User: The target is 4a-hydroxytetrahydrobiopterin dehydratase from a Betaproteobacteria bacterium.

Target sequence: MQTIDPEAFMIQLNQALDDALIGPNGWRLVDEKACIERRYSFGNFRSCFAFMTQMALYSEHHDHHPCWQQDGSHLVIELHSHDVAGLSKRDLNWAIEAERLYGKSNPSGDDQSKNAL

Starting nanobody: QVQLVESGGGLVQPGGSLRLSCAASGSISSLSMVGWYRQAPGEQRESVASMFRNGEILYADSVKGRFTISRDNAKNTVALQMNSLKPEDTAVYYCHANRYRRDGLLKYWGQGTQVTVSS

Predicted structure:
């Protein structure tokens, strides 16, 4: 497992995700640490927990787990790879899957061409 | 602000080669990434090759082994050597650069240069 330079990581993530999902209203680097953060809001607790359940199954399948905090219908996620003390491709793939599932759970969004694959 | 100007596009037969060049108005060494994207008619713009500040390089799977990205910091240019060209490589190629900041990405695009691979 190789670490990815934090700036390179965010740019690679943007190659897979829409621009709106990179920055303070999406995925961001935390305090120049090799750690990224995402904040999600859901319509209710049930939707938040359903999303977490799906991502927990993904996490178990890929042997890669977030650090996250849930409060009501809000979820804060921190990602990094403990075994390499930084960001890796597993974090990249996890974030991409999270956005795919979040988009399905909240289909009020527009047609974002970048996410077609 | 960084301005990017591409050159080197054109018409080439399948199996041929082209070299694209991108001249930058600002220092490319201060950018988080410089690279090339392409867009075929009716398609989404896609990454072709990216070179990061730390020297790491990424290629799209469809071009690995055929395309080579390089840069010349003294001339402030980025190049894309395209070998073994195929009709599916036909697209407008854009020089692209990013600067990542805590408040998001700053993105710079060139005007694009047409590459056509046809007999």
């Amino acid at each position: 497992m190789q670490t990815i330079d934090p700036e390179a990581f965010m740019i690679q993530l943007n190659q897979a995700l829409d621009d709106a999902l990179i920055g303070p209203n999406g995925w961001r680097l935390v305090d120049e640490k090799a750690c990224i953060e995402r904040r999600y809001s859901f319509g209710n607790f049930r939707s938040c927990f359903a999303f977490m359940t799906q991502m927990a199954l993904y996490s178990e399948h890929h042997d890669h787990h977030p650090c996250w905090q849930q409060d009501g219908s809000h979820l804060v996620i921190e990602l990094h790879s403990h075994d390499v003390a930084g960001l890796s491709k597993r974090d990249l793939n996890w974030a991409i899957e999270a956005e795919r599932l979040y988009g399905k759970s909240n289909p009020s969004g527009d047609d974002q061409s970048k996410n077609a694959l | 602000q960084v301005q990017l100007v591409e050159s080197g596009g054109g018409l080439v037969q399948p199996g041929g080669s082209l070299r694209l060049s991108c001249a930058a108005s600002g220092s490319i060494s201060s950018l988080s990434m410089v690279g090339w994207y392409r867009q075929a008619p009716g398609e989404q713009r896609e990454s072709v090759a990216s070179m990061f500040r730390n020297g790491e390089i990424l290629y799209a799977d469809s071009v690995k082994g055929r395309f080579t990205i390089s840069r010349d910091n003294a001339k402030n240019t980025v190049a894309l050597q395209m070998n073994s060209l195929k009709p599916e490589d036909t697209a407008v190629y854009y020089c692209h650069a990013n600067r990542y900041r805590r408040d998001g990405l700053l993105k710079y695009w060139g005007q694009g240069t047409q590459v056509t691979v046809s007999s």

The structures and binding effects discussed here, however plausible, are computed rather than measured. What does K107R do in the binder's CDR3, numbering sequentially along each chain?

Reply: The starting design, our template, has no reliably modelled position on the target, so the partners of its Lys107 are unknown. The predicted effect is negative. The arginine version cannot be placed either, leaving the loss unexplained.

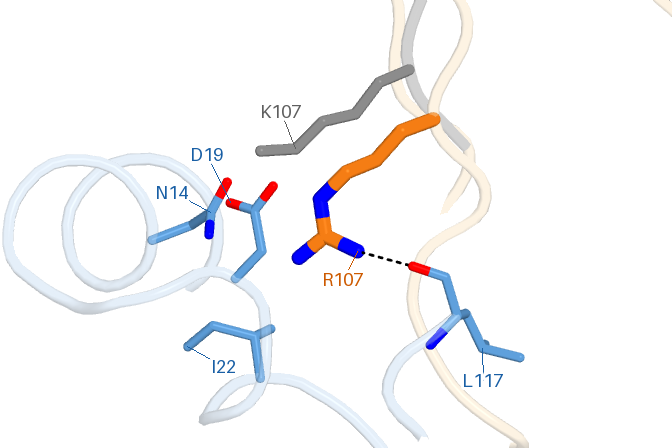
K107R near target Asn14, Asp19 and Ile22, with the old side chain gray, the new one orange and target residues blue. Here and below, any dashes link polar atoms that lie close in one sampled model; the text counts only contacts that most of the models share.

User: What about R102V, also in CDR3?

Reply: Binder Arg102 has no known partners, and the predicted effect is neutral. Valine grazes target Gly23 and Pro24, apparently too lightly to matter, so the template stays.

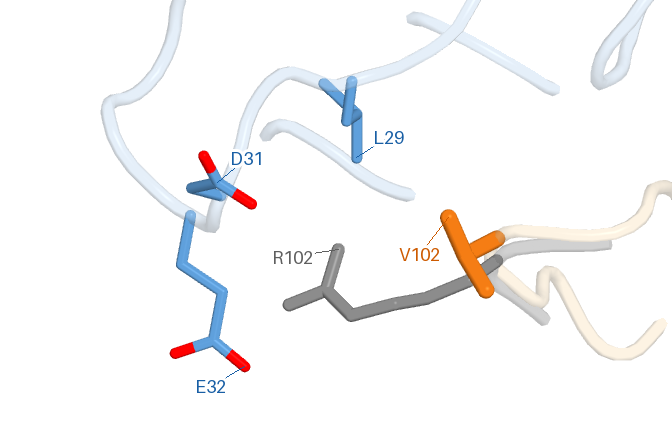
R102V with target Leu29, Asp31 and Glu32.

User: And R102Y?

Reply: Replacing the same arginine with tyrosine is neutral too. This design has no dependable placement from which to read contacts.

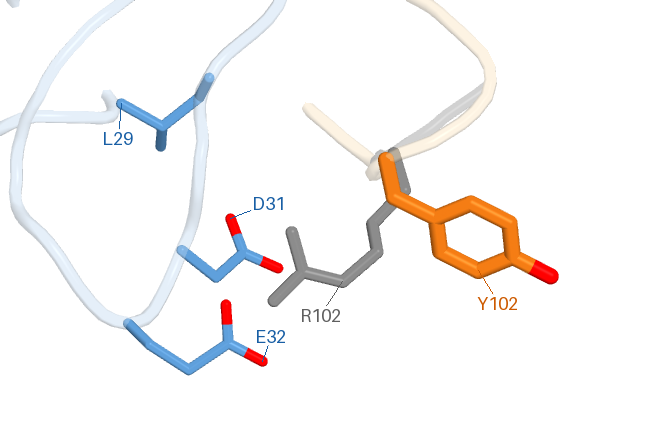
R102Y with target Leu29, Asp31 and Glu32.

User: How does F52T in CDR2 fare?

Reply: The contacts of binder Phe52 are unresolved, and the mutation has a negative predicted effect. Threonine offers much less hydrophobic surface, but no trustworthy structure supports that explanation.

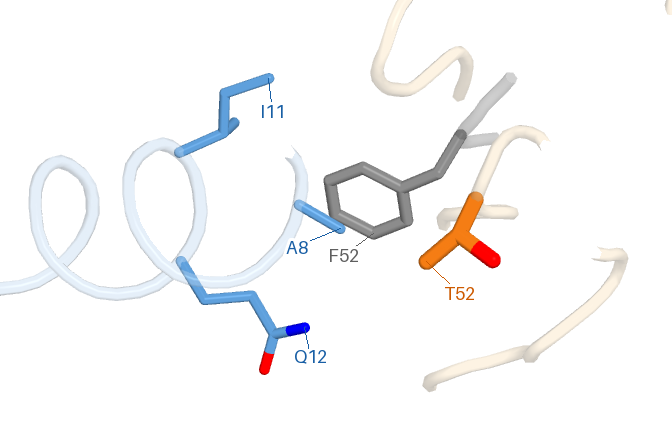
F52T with target Ala8, Ile11 and Gln12.

User: What does the neighbouring R53K do?

Reply: Binder Arg53 likewise lacks defined partners. The predicted effect is negligible. Lysine keeps the charge, though where it sits remains uncertain.

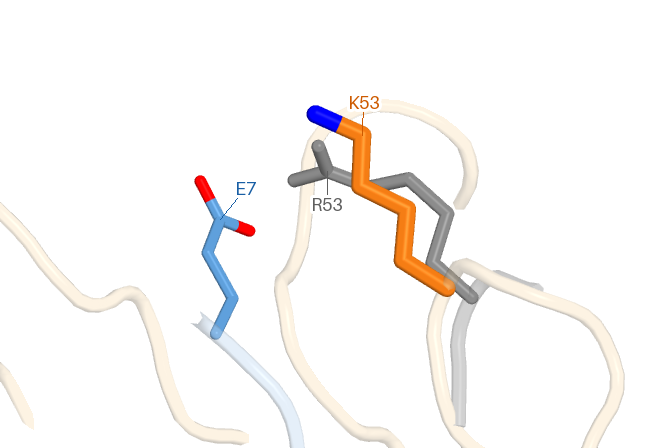
R53K with target Glu7.

User: Suppose R53S is combined with N98R in CDR3.

Reply: Neither original residue has assignable contacts. Together the mutations come out negative in the prediction. The complex stays unresolved, and neither change can be singled out.

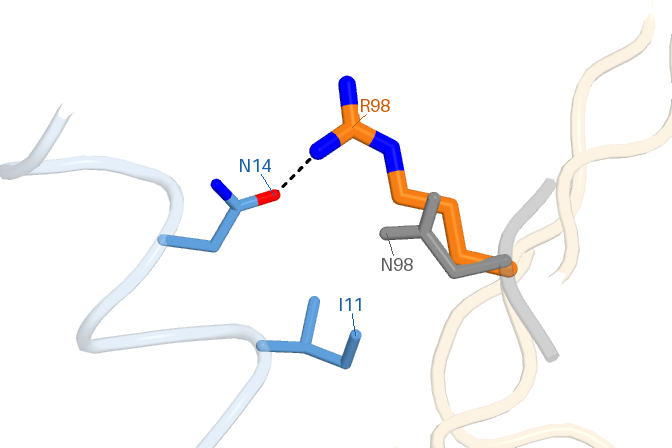
N98R with target Ile11 and Asn14.

User: What happens with L58F in CDR2?

Reply: What binder Leu58 touches is unclear in this template. The predicted effect is negative, with no reliable contacts to explain why.

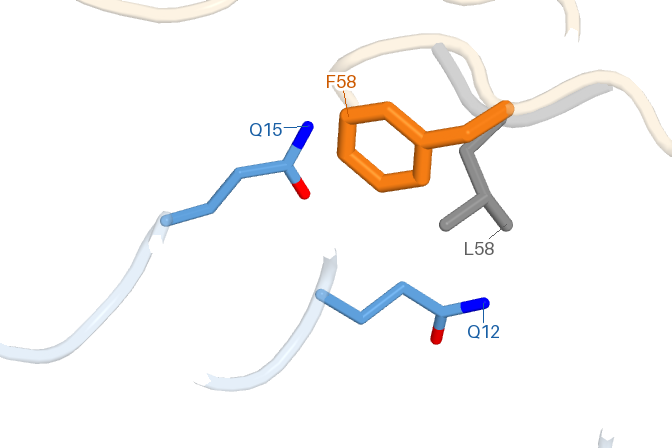
L58F with target Gln12 and Gln15.

User: And N98V?

Reply: Binder Asn98 has no established partner. Here the predicted effect is strongly positive. The nanobody now takes a defined position, with its Val98 against Ile11 on a target helix. A compact nonpolar side chain probably suits isoleucine better than polar asparagine or long, charged arginine. This design becomes the template.

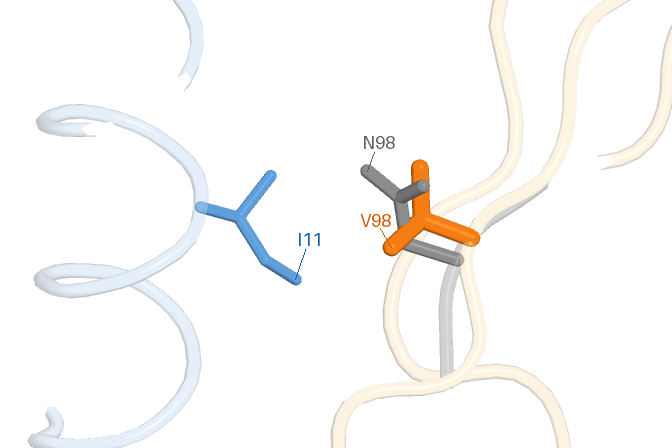
N98V with target Ile11.

User: What do R53S and, in CDR3, D103S do together?

Reply: In the new template, binder Arg53 forms a salt bridge with target Glu7, while binder Asp103 brushes target Pro24. The pair has a negative predicted effect. Binder Ser103 keeps that faint contact, but Ser53 hardly reaches the glutamate. Losing the salt bridge is the likely cost, although the mutations are not separated.

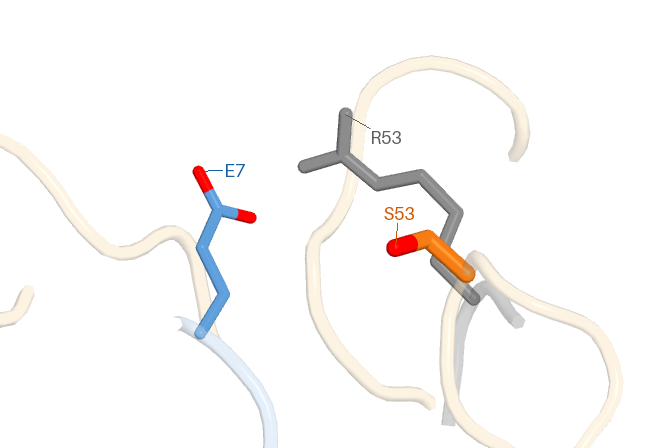
R53S with target Glu7.

User: How about Y100F in CDR3?

Reply: Binder Tyr100 rests against target Glu7, Met10 and Leu29. Removing its hydroxyl gives a negative predicted effect. Phenylalanine meets the same residues, so the contacts do not account for the decline.

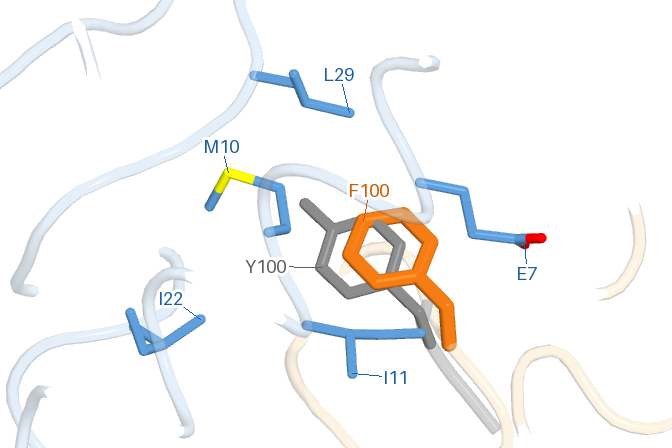
Y100F with target Glu7, Met10, Ile11, Ile22 and Leu29.

User: What follows from S32Y in CDR1 together with F52Y?

Reply: Binder Ser32 lies against target Glu7 and hydrogen-bonds to it, while binder Phe52 covers target Ala8, Ile11 and Gln12. The predicted effect is strongly negative, and the nanobody loses its defined position. A bulky ring replacing serine may crowd the helix, or the added hydroxyl at binder position 52 may disturb the packing. Either or both could be responsible.

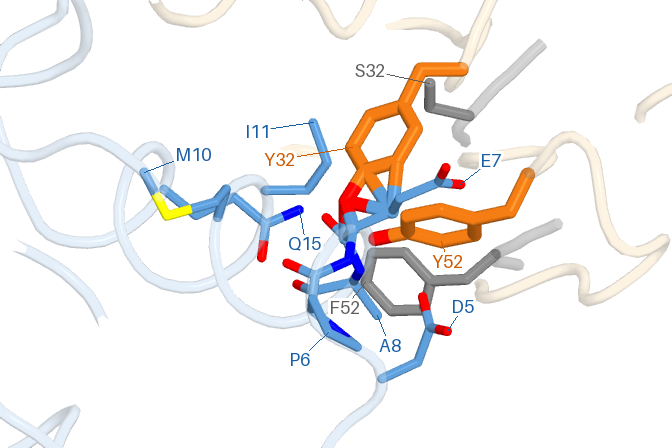
S32Y and F52Y with target residues including Glu7, Ala8 and Ile11.

User: What if Y100F is paired with D103N?

Reply: The template still has Tyr100 against target Glu7, Met10 and Leu29, and its Asp103 skims target Pro24. For this pair, the predicted effect is positive. Binder Phe100 keeps its neighbours and also meets target Ile11. Binder Asn103 settles against target strand residues Arg28 and Leu29, hydrogen-bonding to the backbone of the latter.

Since Y100F alone is unfavorable, D103N appears to supply the gain, at least alongside phenylalanine. Its amide can donate a hydrogen bond, which aspartate's carboxylate cannot. Both mutations enter the template.

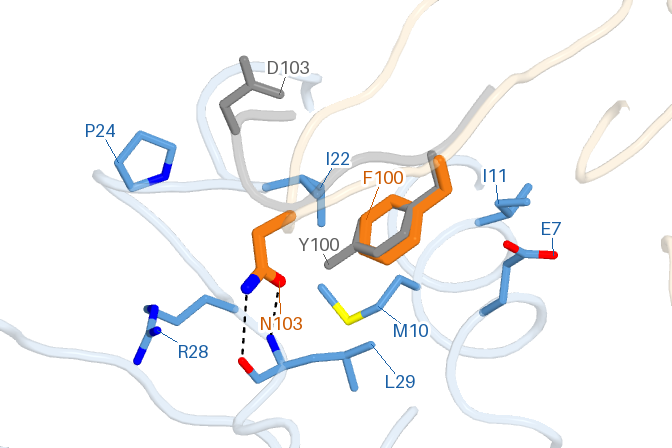
Y100F and D103N with target residues including Met10, Ile11, Arg28 and Leu29.

User: What does G104I do in the same loop?

Reply: Binder Gly104 makes no consistent contact with the target. The mutation is positive in the prediction and joins the template. Isoleucine finds no lasting partner either, so contacts do not explain the gain. Replacing flexible glycine might steady the loop.

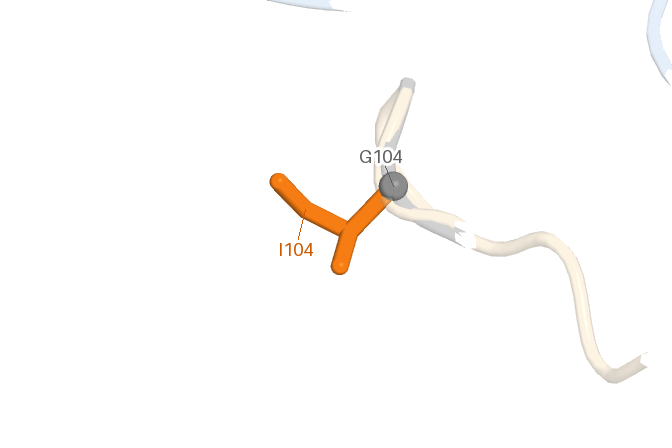
G104I, with no target residue close enough to be drawn.

User: And N103S?

Reply: Binder Asn103 lies along target Arg28 and Leu29, bonded to the leucine's backbone. A large negative effect is predicted. Serine loses that hydrogen bond and only skims target Gly23, Pro24, Arg28 and Leu29. It is probably too short to do the amide's job.

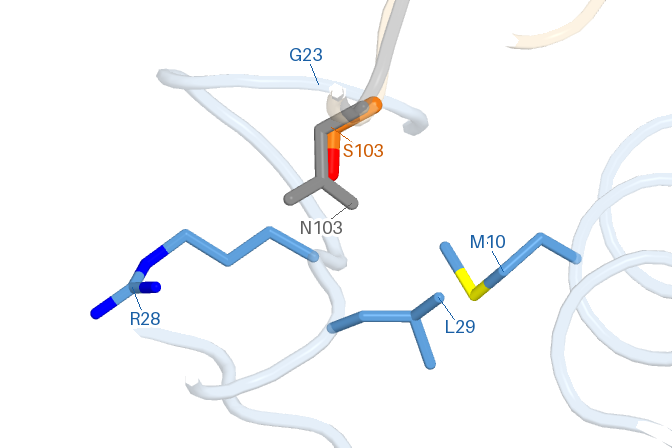
N103S with target Met10, Gly23, Arg28 and Leu29.

User: How does L105F, further along CDR3, compare?

Reply: Binder Leu105 sits against target Asn14 and Ile22. The predicted effect is neutral. Phenylalanine additionally reaches target Met10 and Ile11, and binder Tyr37 gains a hydrogen bond to target Gln15. The extra contacts bring no clear benefit, suggesting that leucine already suffices, and the template keeps it.

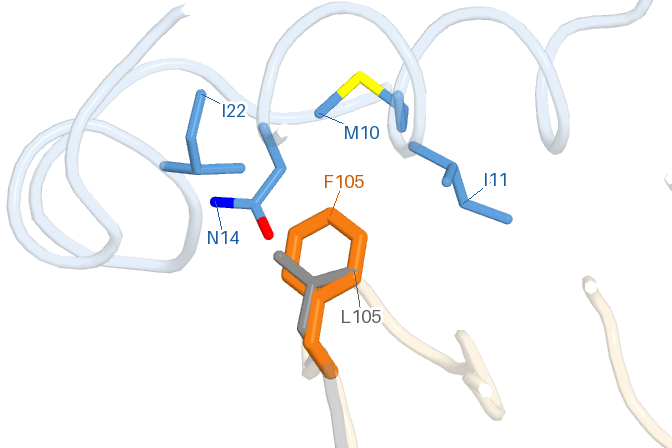
L105F with target Met10, Ile11, Asn14 and Ile22.

User: What about L106D?

Reply: Binder Leu106 has no persistent target partner, and the prediction is essentially unchanged. Aspartate has none either, which may be why such different chemistry is tolerated. The mutation is not carried forward.

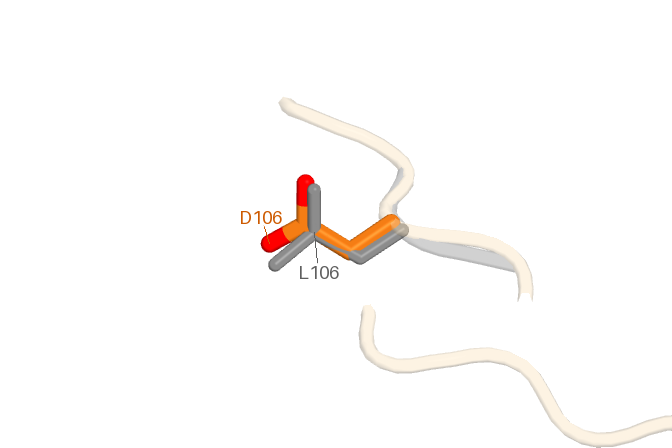
L106D, with no target residue near enough to show.

User: And L105K?

Reply: This replaces the binder leucine touching target Asn14 and Ile22, and its predicted effect is negative. Lysine keeps those neighbours, adds target Asp19, and hydrogen-bonds to the target backbone at Asp19 and Ile22. Elsewhere, however, binder Ser32 and Phe100 lose their packing against target Glu7. The new bonds may shift the nanobody, or fail to repay the cost of taking a charge out of water.

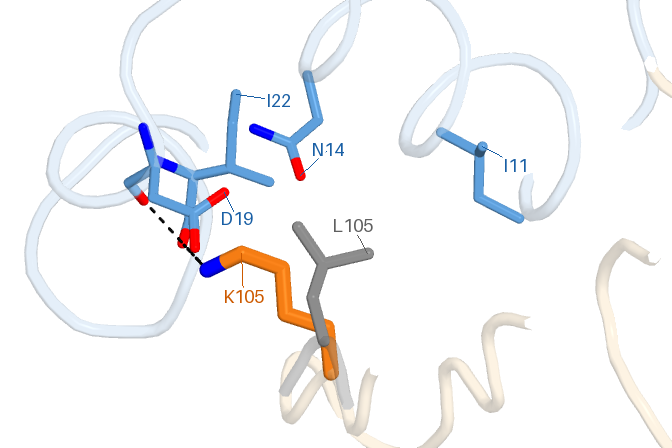
L105K with target Ile11, Asn14, Asp19 and Ile22.

User: Which design is best overall?

Reply: The one carrying N98V, Y100F, D103N and G104I. Its predicted improvement over the start is large, though the modelled interface is only moderately certain.

Final sequence: QVQLVESGGGLVQPGGSLRLSCAASGSISSLSMVGWYRQAPGEQRESVASMFRNGEILYADSVKGRFTISRDNAKNTVALQMNSLKPEDTAVYYCHAVRFRRNILLKYWGQGTQVTVSS

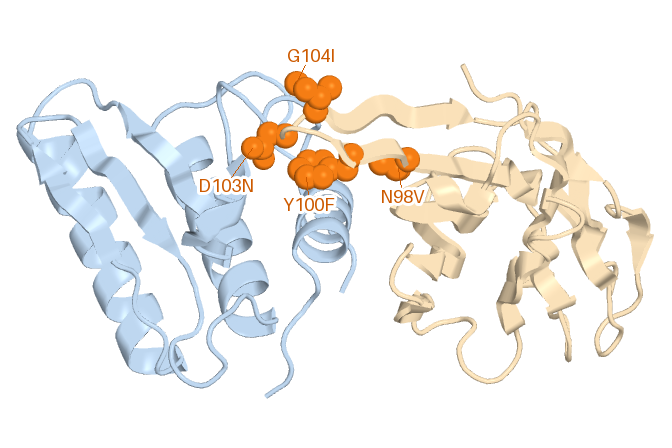
The whole final complex, with the target pale blue, the binder pale orange and side chains that differ from the start as orange spheres.

User: What does this target want from a binder?

Reply: The predictions favor nonpolar cover for the target's Met10, Ile11, Ile22 and Leu29. On the binder, that means compact Val98, aromatic Phe52 and Phe100, and leucine or phenylalanine at 105, with Phe100 supported only alongside Asn103.

Polar contacts surround this patch. Binder Asn103 bonds to the backbone of target Leu29, while the binder's small Ser32 and positively charged Arg53 engage target Glu7. Binder Lys107 pairs with target Asp19 and hydrogen-bonds to target Asn14, binder Ser50 bonds to target Gln15, and binder Leu58 rests on target Gln12.

On the binder, the predictions disfavor serine at 103, lysine at 105, and the paired mutations S32Y with F52Y and R53S with D103S. They favor side chains that fit the patch while preserving its polar partners, since added contacts alone do not ensure a gain.